Researcher: The target is a DUF1330 domain-containing protein from an unclassified Synechococcus.

Target sequence: MAKGYWNVAGSITNPEGMGAYLTAAQPYLAKCGARFLCRDLQTDVREGTAGHLTVIIEFESLAAAQAAYEAPEYQEMLKLRQPHSDVSLSIIEEGDHAGH

Starting nanobody, numbered sequentially rather than by an antibody scheme: QVQLVESGGGLVQAGGSLRLSCAASGFTSSILSMGWYRQAPGKQRELVAAISSDGTAFYADFVKGRFTISRGNAKNTVYLQMNSLSVEDTAVYYCATLVFIRDTIFFKEYWGQGTQVTVSS

This is the structural model for those sequences.
């Protein structure tokens, strides 16, 4: 089955405020069958406006990645990180979906 | 020297209560959160509760309102009040801290040695 991913790019704007999210999110994602493929806090940005943080999280399928984000438990965790970060999170599926 | 000292574990009857304490010392970097994890034999370690430096608390679903995490008046002390205990709560309970290391933009976890909680029926 094709893997699913959370593709995260942005910045931690207040590191001291991230504690609750970071503590809760890792065990939650492990329960969802997720693993960190990439977690880079000093991203080498060559073009564009991406921030210093890049995270790529792999799930067993696109549906699993979507369900992990949509779950009420994760939606509560969002409130812990959003005041202290400025990130884009997108959910994508493994493979080339752009064409032939 | 970084130290996390847990206390308050022990043997208790089902339906009973315990209060765990953890004191953190020797930290030169900001402690972002303190929390409690537990590990029963043959199981993975799991988060029980965490509290950030601003007082925001998070609880695992299995807690179901039975446990309360709080910070003490003393800096870098955390408590876990555990009520309505059942045999499923039997585990080693670990205190942990999450620290921000500014020089390397890095987050690090420090762990205590653990305290045994045993709930008898």
């Amino acid at each position: 089955m094709a893997k699913g991913y959370w593709n995260v790019a942005g910045s931690i704007t207040n590191p001291e405020g991230m504690g609750a999210y970071l503590t809760a999110a890792q065990p939650y994602l492990a329960k969802c069958g997720a693993r960190f493929l990439c977690r880079d806090l000093q991203t080498d940005v060559r073009e564009g406006t991406a921030g210093h943080l890049t995270v790529i999280i792999e799930f067993e399928s696109l549906a699993a990645a979507q369900a992990a984000y949509e779950a009420p438990e994760y939606q509560e965790m969002l409130k812990l990180r959003q005041p202290h970060s400025d990130v884009s999170l997108s959910i994508i599926e493994e493979g080339d979906h752009a064409g032939h | 020297q970084v130290q996390l000292v847990e206390s308050g574990g022990g043997l208790v009857q089902a339906g009973g209560s315990l209060r765990l304490s953890c004191a953190a010392s020797g930290f030169t970097s900001s402690i972002l959160s303190m929390g409690w994890y537990r590990q029963a034999p043959g199981k993975q370690r799991e988060l029980v509760a965490a509290i950030s430096s601003d007082g925001t608390a998070f609880y695992a679903d299995f807690v179901k309102g039975r446990f309360t995490i709080s910070r003490g008046n003393a800096k870098n002390t955390v408590y876990l009040q555990m009520n309505s205990l059942s045999v499923e709560d039997t585990a080693v309970y670990y205190c942990a801290t999450l620290v921000f290391i500014r020089d390397t933009i890095f987050f690090k976890e420090y762990w205590g040695q653990g305290t045994q909680v045993t709930v008898s029926s």

Modeller: Every structure and outcome here is a computed prediction, with nothing measured in a lab.

Researcher: What does L32Q/F100N/T104K/F106L, across the binder's CDR1 and CDR3 loops, do?

Modeller: It ranks about level with the start, which remains our reference, the best design so far. Binder L32 and F100 lose their packing around target P15, and binder F107 leaves target L41. Meanwhile, binder D54 gains hydrogen bonds to target N14 and E16, which may compensate.

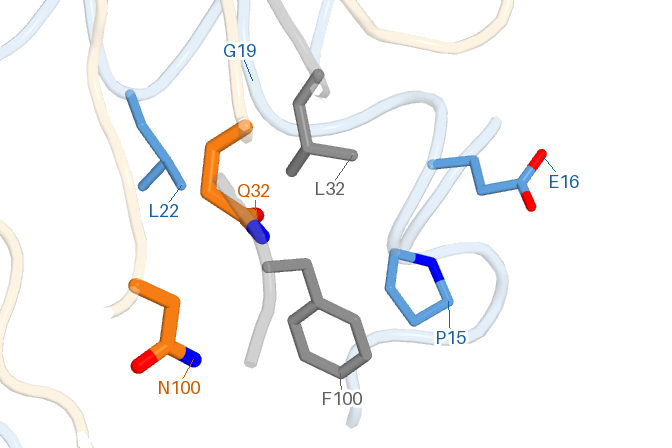
L32Q and F100N near target P15, E16, G19 and L22, with old side chains gray, new ones orange and target residues blue. Here and below, any dashes link polar atoms that lie close in one sampled model; the text goes by what most predictions agree on, which may be fewer bonds.

Researcher: And F106L alone?

Modeller: The rank is essentially unchanged. The phenylalanine only grazes target L41 and leucine makes no lasting contact, so this ring seems to contribute little.

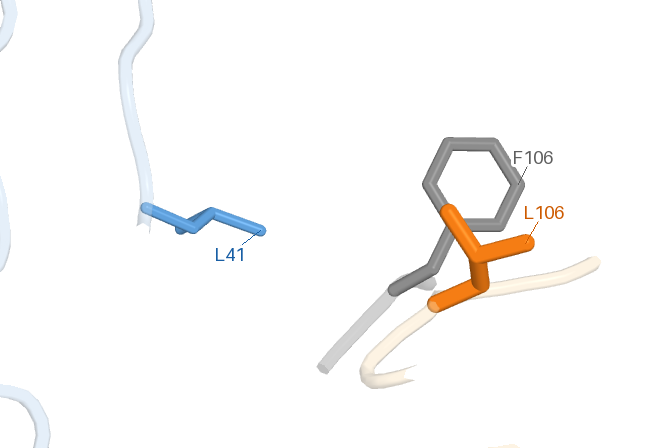
F106L beside target L41.

Researcher: How about S30F/A50Y/F100L/I105W, spanning all three binding loops?

Modeller: This mutant ranks lower and cannot be placed reliably on the target. In the reference, binder A50 rests against target T23, where tyrosine might be too bulky, but no single mutation can be blamed.

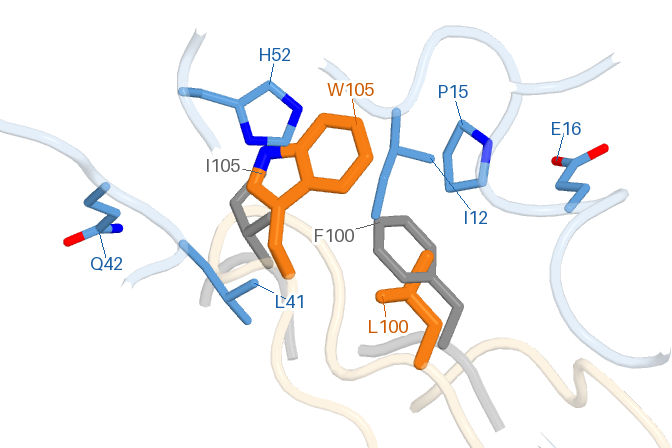
I105W and F100L with target P15, L41, Q42 and nearby residues.

Researcher: What happens with S33L in CDR1?

Modeller: It ranks lower, with an uncertain binding position. The serine lies against target G19 and hydrogen-bonds to T23. Leucine lacks the hydroxyl and probably needs more room than this helix allows.

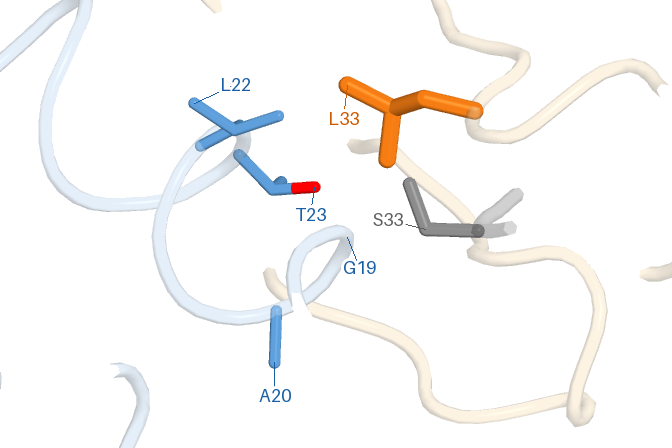
S33L near target G19, A20, L22 and T23.

Researcher: And S33Q/F100M/R102Y/I105L, in CDR1 and CDR3?

Modeller: That also ranks lower, and no dependable complex emerges. Glutamine can form hydrogen bonds but may be too long to replace serine beside target T23. The three CDR3 mutations could contribute too.

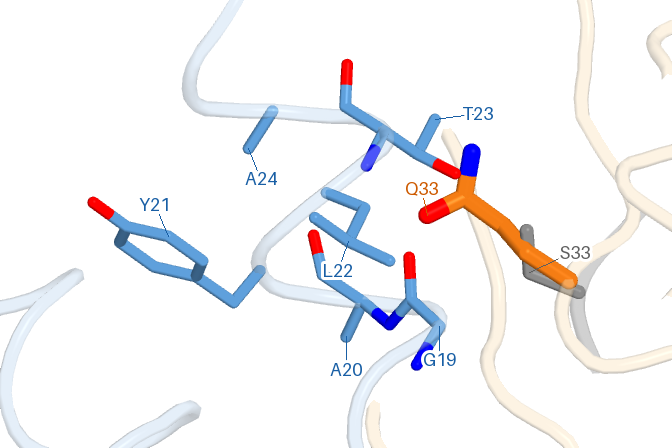
S33Q overlaid on the reference pose, with target residues G19 through A24.

Researcher: What does F107T do in CDR3?

Modeller: It ranks about the same, so it is not kept. Threonine gives up the ring's hydrophobic contacts with target I12, L22 and L41. Binder F106 settles against target R39, possibly offsetting the loss.

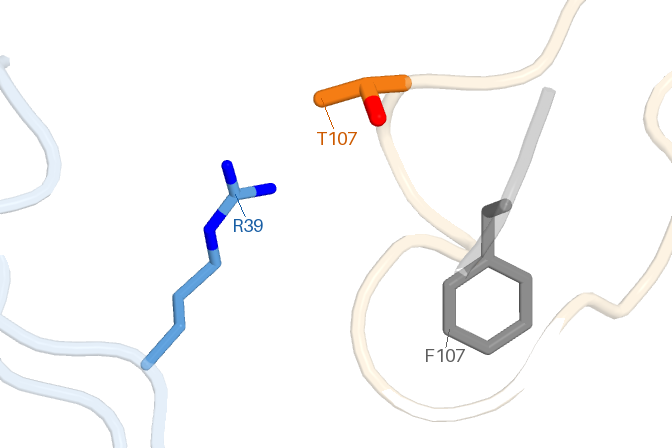
F107T near target R39, with the old binder overlaid on the new pose.

Researcher: And S52F in CDR2?

Modeller: The mutant ranks lower. Serine sits against target A20, whereas the phenylalanine version has no clear placement. A large ring plausibly holds the loop off the helix.

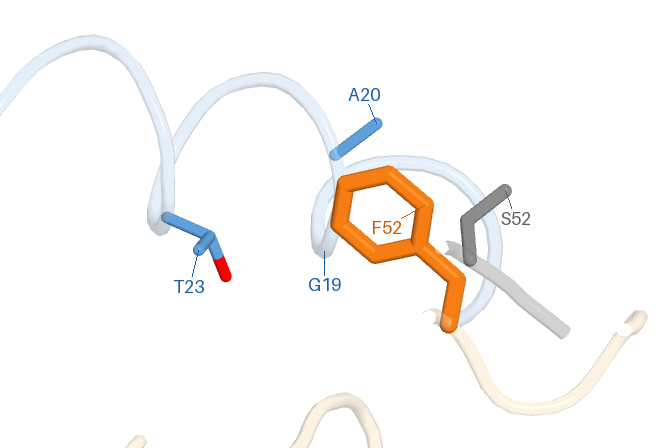
S52F beside target G19, A20 and T23.

Researcher: What about T56G, in the same loop?

Modeller: It ranks far higher and becomes the reference. Both threonine and glycine only brush target A20 and L80, but nearby binder D54 now lies against target E16 and forms a backbone-to-backbone hydrogen bond with it. Glycine allows backbone shapes that threonine resists, which may let CDR2 fit more closely.

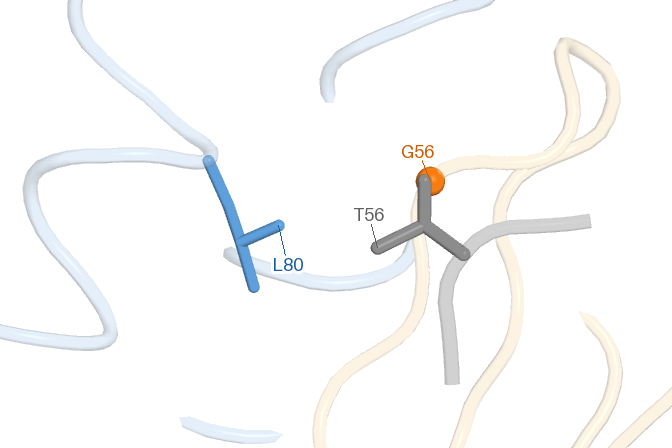
T56G near target L80.

Researcher: With G56 in place, how does D54Q in CDR2 fare?

Modeller: It ranks higher and is carried forward. Glutamine loses aspartate's backbone bond to target E16 but stays against that residue, adds contact with G17 and hydrogen-bonds to N14. Removing a negative charge beside E16 may also help. Elsewhere, binder L32 gains packing against target P15 and E16, while binder S52 trades hydrogen bonds to the target backbone at G17, G19 and A20 for packing against G19.

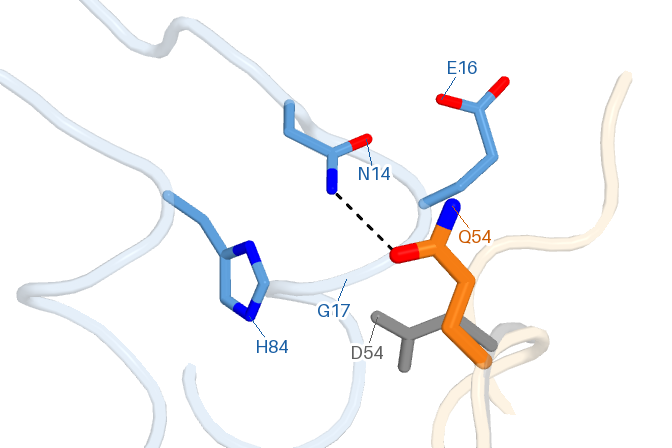
D54Q among target N14, E16, G17 and H84.

Researcher: What comes of S30N/F100L/T104G/I105L, in CDR1 and CDR3?

Modeller: This ranks higher, and all four mutations join the reference. Binder N30 hydrogen-bonds to target E16, which the shorter serine hardly reaches. Binder L100 and G104 touch the target only lightly, and L105 keeps isoleucine's contacts with target L41 and Q42. Binder F107 gains target R39, while framework L47 loses target T23. The new hydrogen bond is a plausible contributor, but its effect is not isolated.

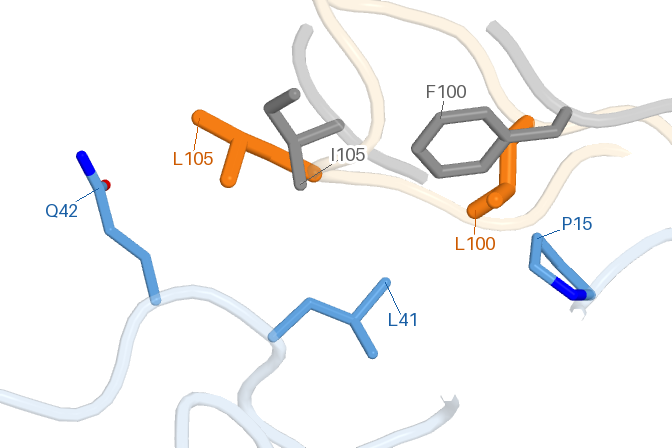
I105L and F100L with target P15, L41 and Q42.

Researcher: How does F58R in CDR2 compare?

Modeller: It ranks far lower, without a reliable pose. The phenylalanine covers a hydrophobic patch formed by target A24, M77 and L80. Charged, flexible arginine is probably a poor substitute for a flat, nonpolar ring there.

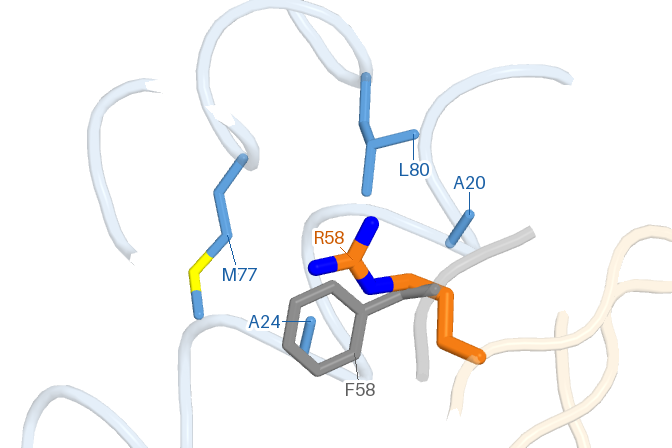
F58R facing target A20, A24, M77 and L80.

Researcher: And S33F in CDR1?

Modeller: Far lower as well, and its placement is uncertain. In this reference, the serine hydrogen-bonds to both target T23 and the backbone of G19. A phenyl ring can make neither bond and would probably crowd the helix.

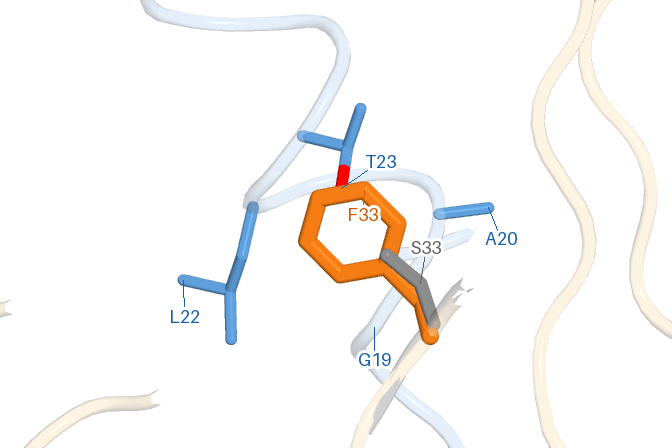
S33F overlaid on the reference pose, near target G19, A20, L22 and T23.

Researcher: What does A57I change in CDR2?

Modeller: The rank barely moves, so alanine stays. Either residue only skims target A20 and L80, suggesting that the added bulk finds little to grip. Binder L47 regains target T23, while binder S52 loses target G17.

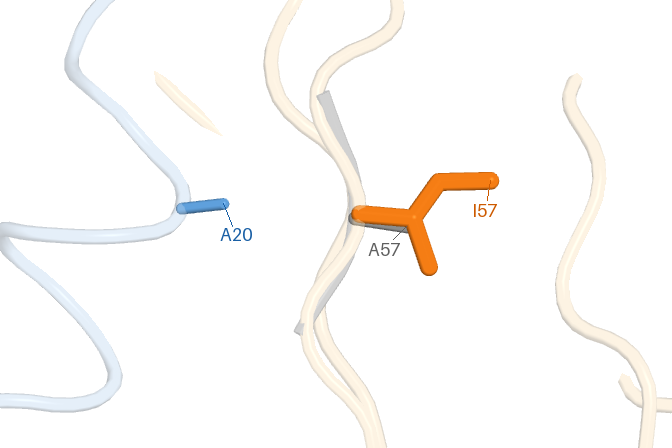
A57I near target A20.

Researcher: What about S52T, which adds a methyl group in CDR2?

Modeller: It ranks far lower and yields no trustworthy pose. Serine here hydrogen-bonds to the backbone of target E16 and nestles against G17 and G19. Threonine retains a hydroxyl, so the likely problem is fitting its branch into that space.

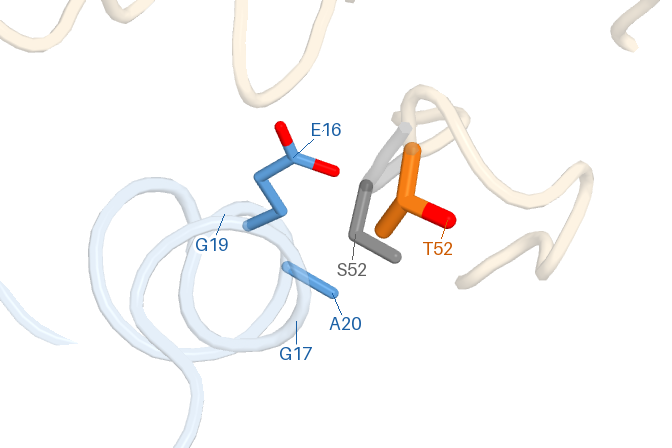
S52T beside target E16, G17, G19 and A20.

Researcher: And S52R?

Modeller: Arginine too ranks far lower, with the complex unresolved. The target's glycines let serine approach the backbone closely, and a long side chain probably cannot fit. Limited room would explain phenylalanine, threonine and arginine alike.

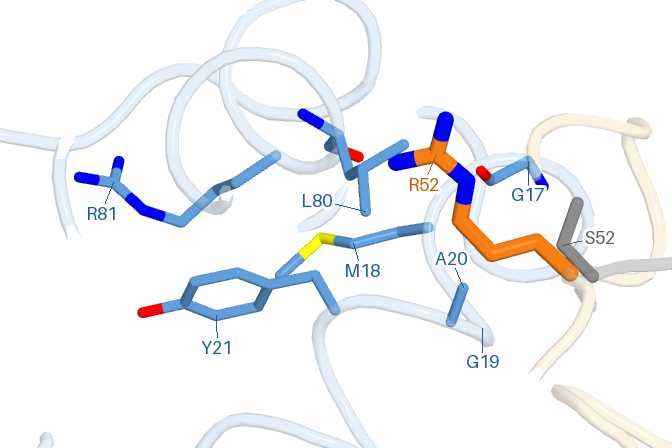
S52R overlaid on the reference pose, with target G17 through Y21, L80 and R81.

Researcher: How does S33T/S53Y/F58V/L105R fare, across the three loops?

Modeller: This mutant ranks far lower, and its contacts cannot be read with confidence. It alters binder S33 and S53, which hydrogen-bond to the target helix, S53 at the E16 backbone. It also shrinks the side chain covering target M77 and L80 and puts a charge by target L41. Any of these could be responsible.

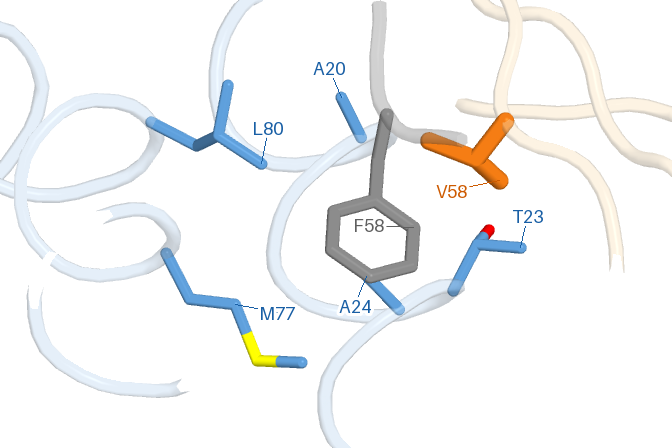
F58V with target A20, T23, A24, M77 and L80.

Researcher: What about L105I, restoring the starting residue in CDR3?

Modeller: It ranks about level, and leucine stays. Isoleucine keeps contact with target Q42 but no longer presses against L41. This suggests that I105L alone does not account for the earlier four-mutation gain.

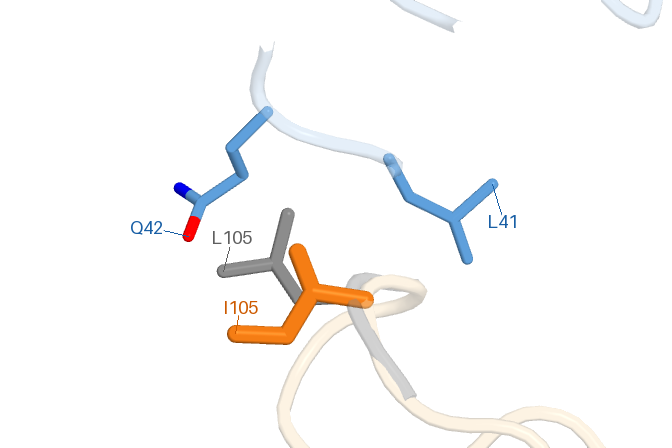
L105I beside target L41 and Q42.

Researcher: Which design is best overall?

Modeller: The one carrying S30N/D54Q/T56G/F100L/T104G/I105L. It ranks far higher than the start and its interface is confidently predicted, though real binding is unknown.

Its sequence: QVQLVESGGGLVQAGGSLRLSCAASGFTSNILSMGWYRQAPGKQRELVAAISSQGGAFYADFVKGRFTISRGNAKNTVYLQMNSLSVEDTAVYYCATLVLIRDGLFFKEYWGQGTQVTVSS

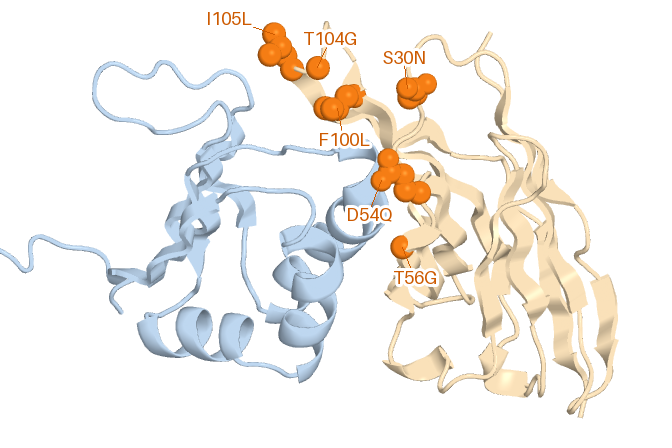
The final complex, with the target pale blue, the binder pale orange and side chains that differ from the start as orange spheres.

Researcher: So what does this target want from a binder?

Modeller: The predictions favor a close, hydrogen-bonded fit along target N14 to T23. That means small serines at binder positions 33 and 52, with S53 also bonding to the target backbone. They favor glycine at 56, probably for loop freedom, and neutral glutamine over aspartate at 54. Binder N30 adds a bond to target E16, though its separate value is unknown.

Around this polar center, the favored design places nonpolar side chains: binder F58 on target A24, M77 and L80, binder L32 on target P15, and CDR3 residues L98, L105 and F107 across target L22 and L41. CDR3 appears more forgiving, since single mutations at 105, 106 and 107 leave the rank about the same. The predictions argue against enlarging either serine at 33 or 52, even by a methyl group at 52, and against replacing the ring at 58 with a charged side chain such as arginine.